Client: What chemical problem does this site pose?

Consultant: The target, a putative DNA-binding transcriptional regulator from Enterobacteriaceae, presents a helix and nearby loops where charged side chains mingle with aromatic and small ones. A binder must cover the greasy surfaces while leaving the polar groups with partners or access to water.

Client: The target sequence is: MAYMSIFTIDSTMNVASLTSYQTIKPMLSRYLYRQNTHPGENEGLALFIIKRTNLSRTHVFRVLADLKTGGYITMKRGKLVSIDRPLPEAY

The starting nanobody, numbered sequentially along its chain, is: QVQLQESGGGLVQAGGSLRLSCAASGITSDLYVPAWYRQTPGKQRERIAIILSHGGTDYVDSVKGRFTISRDDAKNTMYLQMNSLIPEDTAVYYCNLRYTTDDEISDFWGRGTQVTVSS

A model of the two together, with the target as the first chain:
């Protein structure tokens, strides 16, 4: 009866908005590791995240723009160059 | 053009509290990242608190647990609640809005407000 409705709403409504940063955060280190082990890979950071997390492009760009503006990461031409400060715990 | 004005500084005894305010005008974009900095004479400005767009905050270790950054978007104002103040917190406090495009960073700064913590 009502159990399915409540559980379904909680599990689907806000996953991307509430937990998206916790999904994106480890992808930054994974991206840098992949660049070291697969030289010549030309994939941009945003696409790398989108393909592997099913997050929207708009949301990924917004998080990355904030991290860049806050001085946590350096990006050039869509690629992650470095992580410059410890990433914030919450977003 | 963006203009920032800090207020709420002053003299306070150690252990006391202050709330700093930063009123913003001339904002034309939603892409600014608000932060608070402080500076003592002869030293570089230090970023002490920042708010990211989804409300996430980050602090330097020396103020973590004592200071809280917040904002009121209806008033275009951000705040720094400063509790358990110690003499080492004595500084000029600046609010900052930063905007980043492709390869450029634009910073907007207030004039600063003095905070003095006496022992």
């Amino acid at each position: 009866m009502a159990y399915m409705s409540i559980f379904t709403i909680d599990s689907t409504m806000n996953v991307a908005s509430l937990t998206s940063y916790q999904t994106i955060k480890p992808m930054l280190s994974r991206y840098l590791y992949r660049q070291n082990t697969h030289p010549g890979e030309n994939e941009g950071l945003a696409l790398f995240i989108i393909k592997r997390t099913n997050l929207s492009r708009t949301h990924v760009f917004r998080v990355l723009a904030d991290l860049k503006t806050g001085g946590y990461i350096t990006m050039k031409r869509g690629k992650l160059v470095s992580i410059d400060r410890p990433l914030p715990e919450a977003y | 053009q963006v203009q920032l004005q800090e207020s709420g500084g002053g003299l306070v005894q150690a252990g006391g509290s202050l709330r700093l305010s930063c009123a913003a005008s001339g904002i034309t974009s939603d892409l600014y990242v608000p932060a608070w900095y402080r500076q003592t004479p002869g030293k570089q400005r230090e970023r002490i608190a920042i708010i990211l767009s989804h409300g996430g905050t980050d602090y330097v270790d020396s103020v973590k647990g004592r200071f809280t950054i917040s904002r009121d978007d209806a008033k275009n104002t951000m705040y720094l609640q400063m509790n358990s103040l110690i003499p080492e917190d004595t500084a000029v406090y600046y609010c900052n809005l930063r905007y980043t495009t492709d390869d450029e960073i634009s910073d907007f700064w207030g004039r600063g407000t003095q905070v003095t913590v006496s022992s």

How firm are your answers?

Consultant: All structures and binding effects here are computed, not measured, and may be mistaken. Each trial mutates the template, meaning the best design so far.

Client: The first trial makes T28->S, L31->G and V33->P in CDR1. Only V33 has a steady contact, with target T69. What happens?

Consultant: Computed binding goes down, and the template stays. No reliable pose emerges. Glycine and proline together may disturb the loop, but their effects can't be separated.

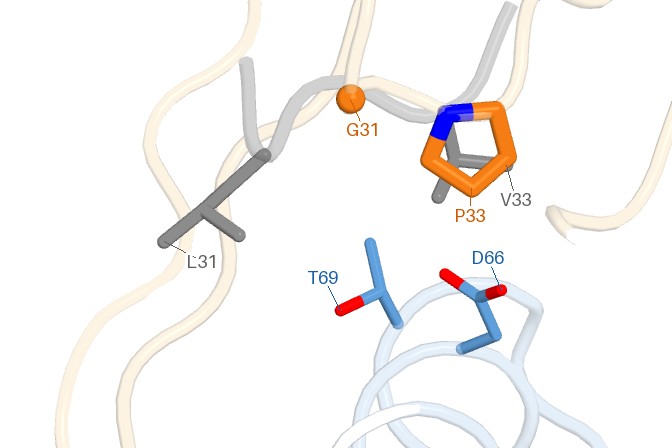
V33->P and L31->G overlaid on the earlier pose near target D66 and T69, with old side chains gray, new ones orange and target residues blue. The close-ups each come from a single predicted structure, whose polar contacts are dashed; the text counts only contacts that most of the models share.

Client: What about I50->R, L52->R and S53->P in CDR2? I50 grazes target G70 and Y72, L52 rests against D66, Y72, P88 and Y91, and S53 hydrogen-bonds to D66.

Consultant: That set sends computed binding down, with no dependable pose. Arginine probably suits this largely nonpolar patch poorly, and proline lacks serine's hydroxyl and backbone NH.

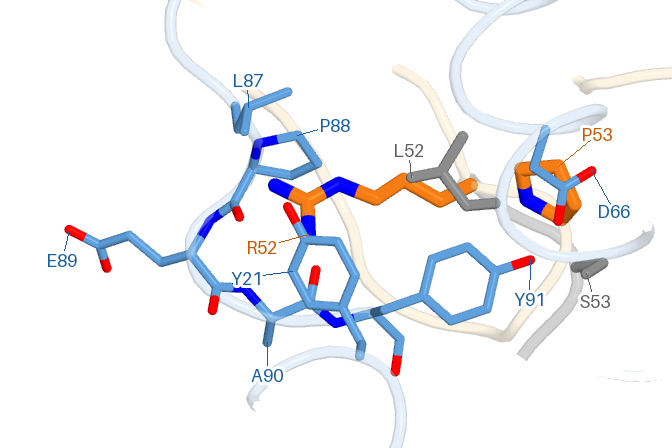
L52->R and S53->P overlaid on the earlier pose near target D66, P88 and Y91.

Client: Suppose that same leucine changes by L52->F, with R98->G and D107->S in CDR3. R98 leans on target T69; D107 has no lasting contact.

Consultant: Computed binding goes up sharply, and all three mutations enter the template. The pose shifts: F52 lies against target D66, Y72 and Y91, while G98 skims T69 and S107 skims K68. Binder V33 reaches target A65, and framework Y37 hydrogen-bonds to the backbone of T69 and G71, though binder T100 loses its bond to T69. Plausibly the ring suits the tyrosines and glycine allows a closer approach, but neither is tested alone.

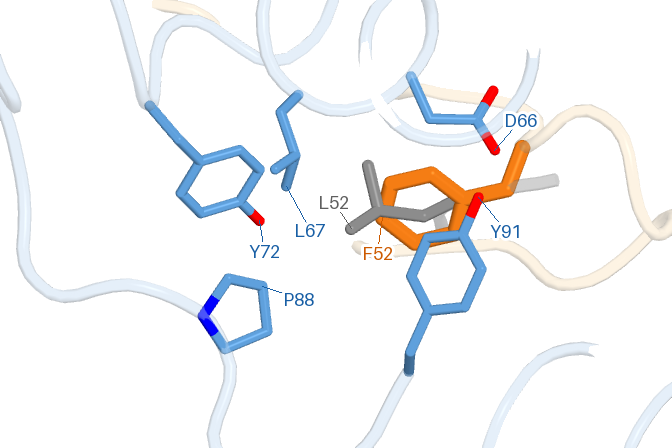
L52->F beside target D66, Y72, P88 and Y91.

Client: And F52->L with S107->G, replacing that ring and the serine near target K68?

Consultant: Down goes computed binding, by a lot, and the pose becomes uncertain. Leucine may fill the shifted interface less well, although the glycine could also matter.

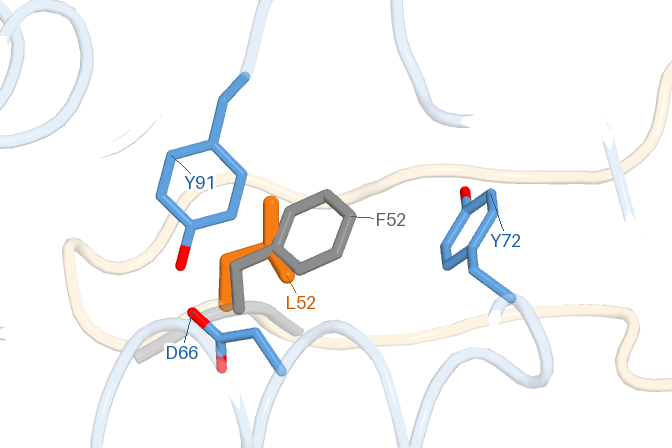
F52->L overlaid on the earlier pose near target D66, Y72 and Y91.

Client: Take L31->K, I50->V and D103->N. In the template, L31 touches target R62, I50 touches T69, and CDR3's D103 forms a salt bridge with R57.

Consultant: Computed binding holds about level, so the template stays. K31 has no steady partner, V50 meets target G70, and N103 hydrogen-bonds to R57, while binder S53 gains contact with R62. Either these positions have some latitude or the effects cancel.

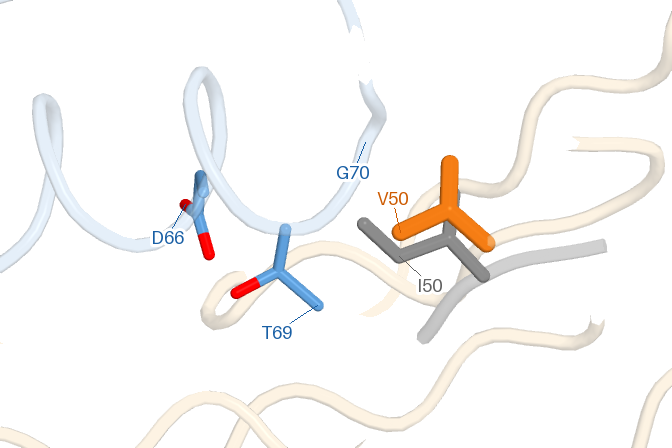
I50->V near target D66, T69 and G70.

Client: How about V33->P with H54->S? V33 covers target A65, D66 and T69; H54, in CDR2, rests on Y91 and hydrogen-bonds to its backbone.

Consultant: The pair takes computed binding down. S54 preserves both interactions, but P33 only brushes target D66 and T69, and binder Y37 loses its bond to G71. Looser contact along the helix may outweigh gains at target P88, R62 and F61, though which mutation causes it is unclear.

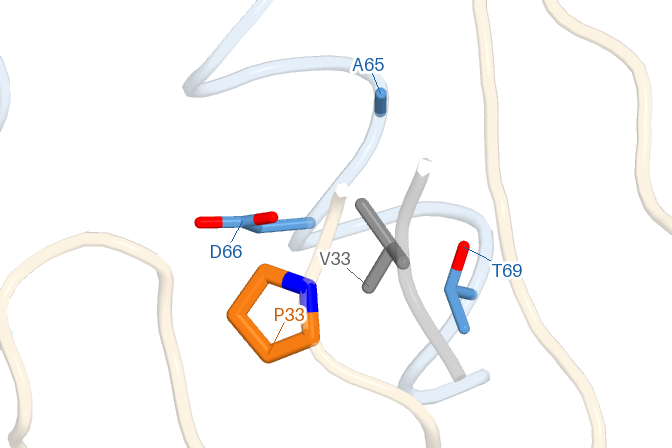
V33->P near target A65, D66 and T69.

Client: What of N96->D and G98->Y, at CDR3 positions that just reach target T69?

Consultant: Computed binding goes down steeply, with no trustworthy pose. Tyrosine may crowd the helix, and aspartate may bring an unpaired charge into the interface.

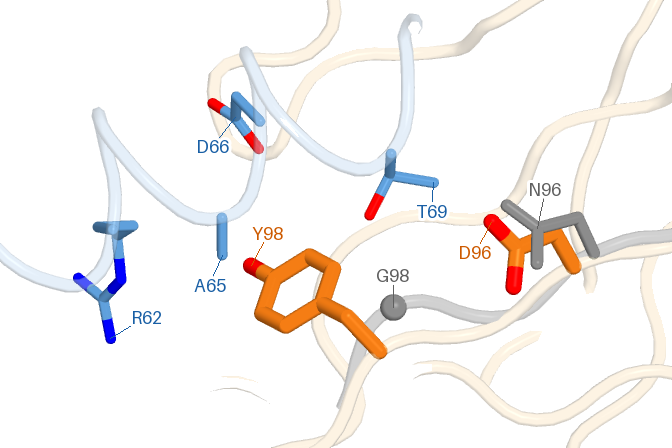
G98->Y and N96->D near target R62, A65, D66 and T69.

Client: Consider P34->M and T100->V. P34, in CDR1, has no steady target contact, and T100 grazes target F61 and A65.

Consultant: Here computed binding goes up, and both join the template. V100 settles against target F61, binder I105 gains contact with K68, and framework R47 gains a backbone hydrogen bond with R85, while binder I50 eases off T69. Trading a hydroxyl for a methyl should suit the phenyl ring. M34 has no steady contact, but could contribute through loop shape.

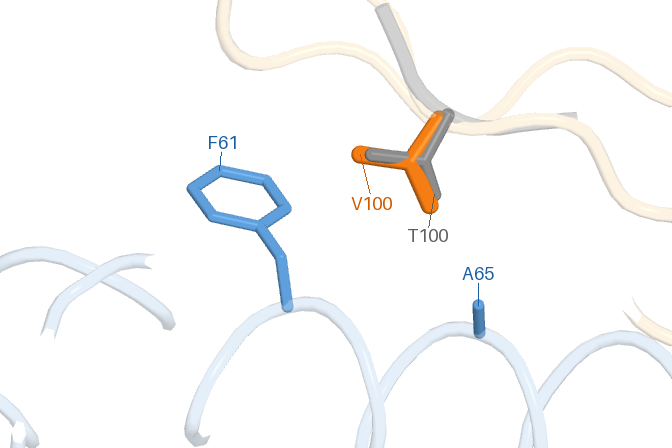
T100->V beside target F61 and A65.

Client: Then L31->I, F52->L and G98->I? L31 now skims target R62, F52 lies against D66 and the tyrosines, and G98 skims T69.

Consultant: The result is computed binding far down and no convincing pose. This echoes the earlier losses with leucine at 52 and bulk at 98, without isolating either.

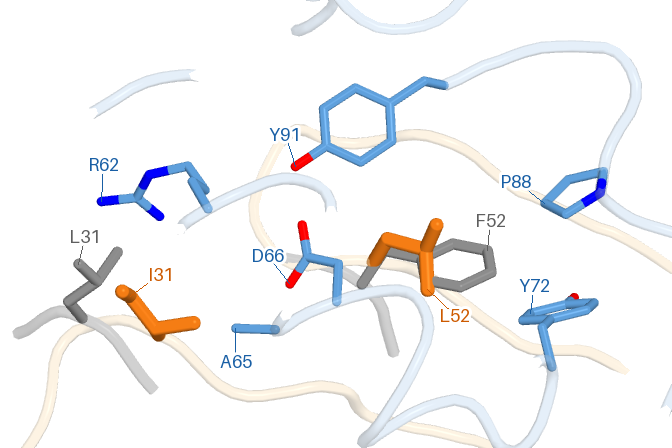
F52->L and L31->I overlaid near target R62, D66, Y72 and Y91.

Client: What about V33->S, A35->Y and I105->M? V33 sits on the target helix, and A35, also in CDR1, grazes T69. I105, in CDR3, nestles among target F61, L64, A65 and K68, with a backbone hydrogen bond to K68.

Consultant: Computed binding goes down heavily, leaving the pose unresolved. Serine offers less nonpolar surface, tyrosine may not fit, and methionine is floppier than isoleucine; any could be responsible.

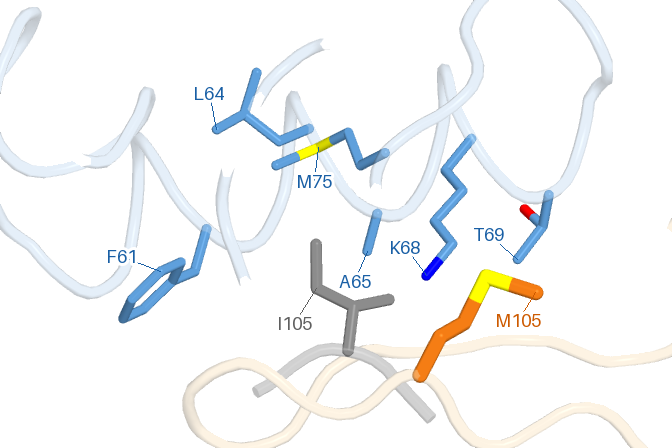
I105->M near target F61, L64, A65 and K68.

Client: And S53->G, V100->P and I105->L? S53 hydrogen-bonds to target D66 through side chain and backbone, while V100 and I105 share F61.

Consultant: These drive computed binding a long way down. The pose shifts, G53 and L105 have no steady contacts, and P100 moves to target A65. Binder Y37 also loses its bond to T69. New contacts with target R85 and K68 apparently can't compensate for weakening both CDR2 and CDR3.

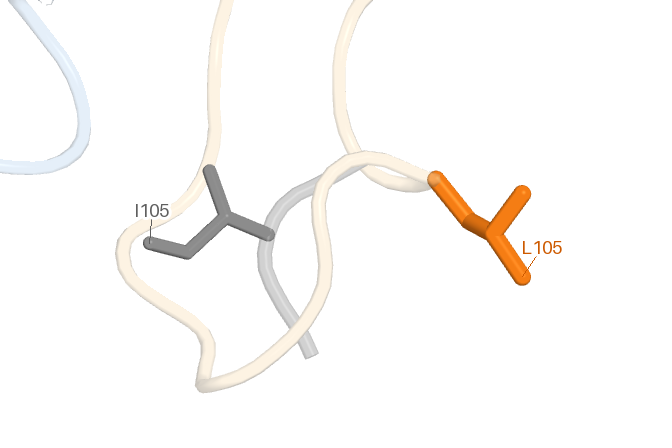
I105->L, with the old binder overlaid on the new pose and no target residue close enough to draw.

Client: Suppose D103->V and I105->V. D103 pairs with target R57 and touches F61; I105 occupies the patch between F61 and K68.

Consultant: Computed binding goes down. V103 only brushes target R57 and F61, and V105 keeps A65 and K68 but no longer reaches F61 or L64. Binder D102 gains a backbone hydrogen bond with R57, which seemingly doesn't repay the lost charge pair and nonpolar contact.

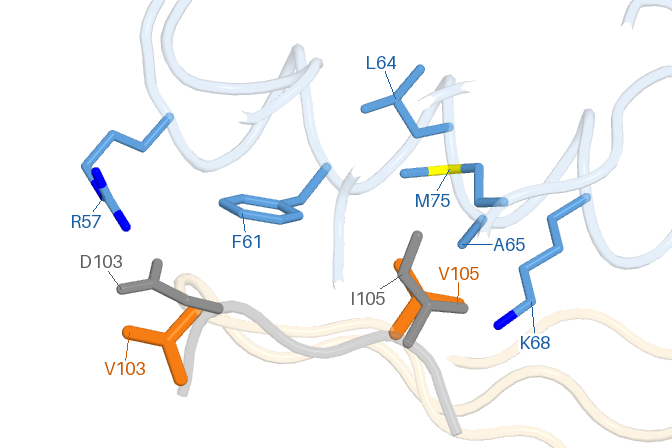
I105->V and D103->V near target R57, F61, L64, A65 and K68.

Client: How do F52->S and I105->L fare, replacing the residues against target Y72 and Y91 and against F61 and L64?

Consultant: With them, computed binding goes down greatly, and no firm pose is found. Serine can't cover what a ring does, and leucine's different branching may fit poorly at 105.

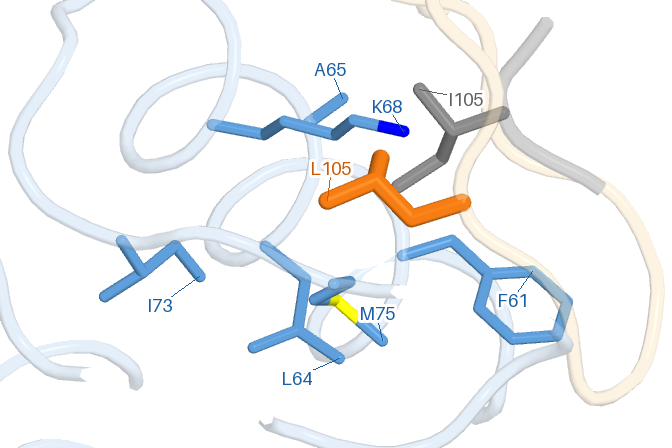
I105->L near target F61, L64, A65 and K68.

Client: Take I50->E and D103->G. I50 lightly touches target D66, T69, G70 and Y72, and D103 holds the salt bridge to R57.

Consultant: Computed binding goes far down, without a credible pose. Glutamate would put a negative charge near target D66, while glycine removes R57's partner and may loosen CDR3.

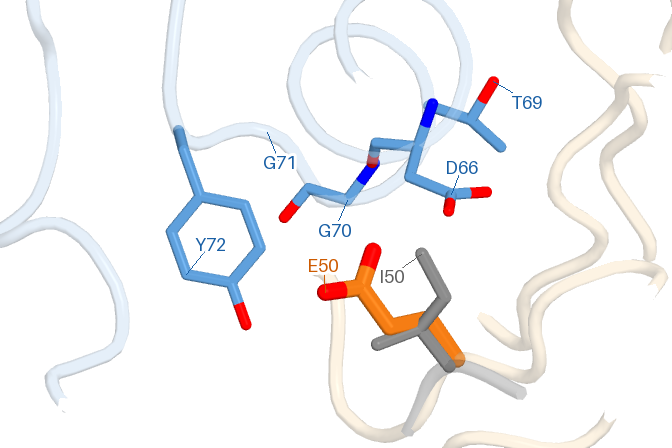
I50->E overlaid on the earlier pose near target D66, T69, G70 and Y72.

Client: What about A35->Q, S53->W and H54->M? A35 grazes target T69, S53 bonds to D66, and H54 rests on Y91 and bonds to its backbone.

Consultant: That combination pulls computed binding down sharply. Q35 hydrogen-bonds to target T69, W53 meets R62 and Y91, and M54 meets S17 and Y91. But the side-chain bond to D66 and the bond to Y91 disappear, and binder V33 leaves T69. The added bulk probably doesn't replace those interactions.

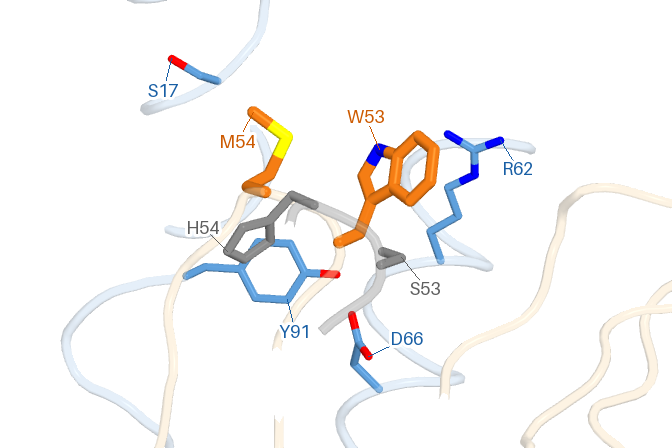
S53->W and H54->M near target S17, R62, D66 and Y91.

Client: And V33->P with Y99->K? V33 covers target A65, D66 and T69; Y99, in CDR3, has no steady contact.

Consultant: Computed binding goes up, making this the template. P33 keeps valine's contacts, K99 finds no steady partner, and binder H54 loses its bond to target Y91. The contacts don't explain the gain. Proline here accompanied losses earlier, so its effect may depend on the surrounding sequence, or lysine may be responsible.

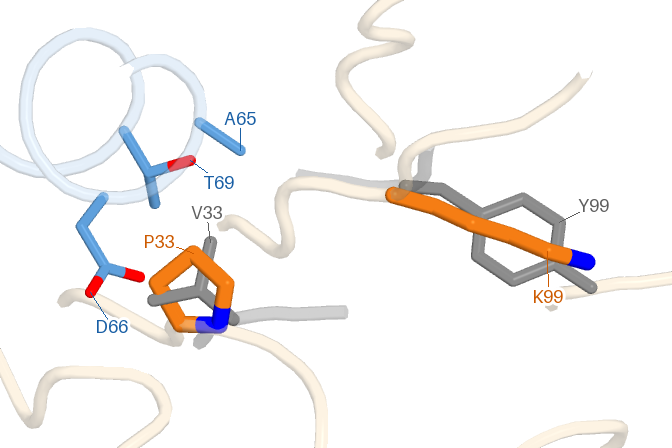
V33->P and Y99->K, with target A65, D66 and T69.

Client: Which design is best overall?

Consultant: That last one, carrying V33->P, P34->M, L52->F, R98->G, Y99->K, T100->V and D107->S. Its computed binding is far above the start's, and its interface is confidently modelled.

Its sequence is: QVQLQESGGGLVQAGGSLRLSCAASGITSDLYPMAWYRQTPGKQRERIAIIFSHGGTDYVDSVKGRFTISRDDAKNTMYLQMNSLIPEDTAVYYCNLGKVTDDEISSFWGRGTQVTVSS

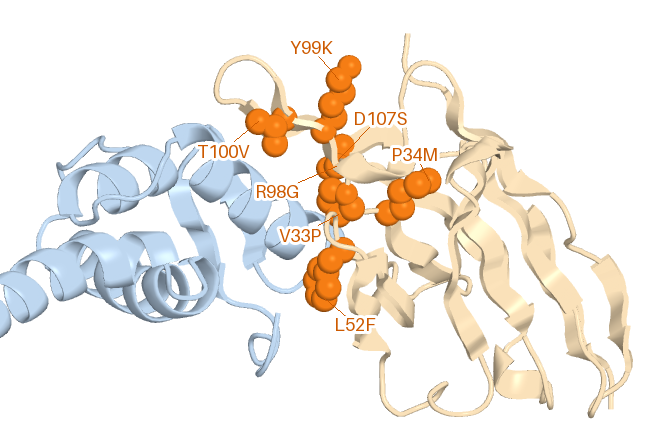
The final complex, with target pale blue, binder pale orange and side chains that differ from the start as orange spheres.

Client: So what does this target want?

Consultant: The predictions favor nonpolar contacts framed by hydrogen bonds, though no mutation is tested alone. On the binder, they favor phenylalanine at 52 against target Y72 and Y91, isoleucine at 105 among F61, L64, A65 and K68, and valine at 100 on F61. Compact nonpolar residues at binder 33 and 50, with glycine at 98, suit the surface around target T69.

For polar contacts, binder S53 pairs with target D66, and binder 103 carries aspartate, or perhaps asparagine, for R57. Binder Y37 and R47 bond to the target backbone from T69 to G71, and binder D58 bonds to Y72. The predictions argue against bulk at binder 35 and 98, charge at 50 and 52, loss of the hydroxyl at 53, and even similar-looking replacements for F52 or I105.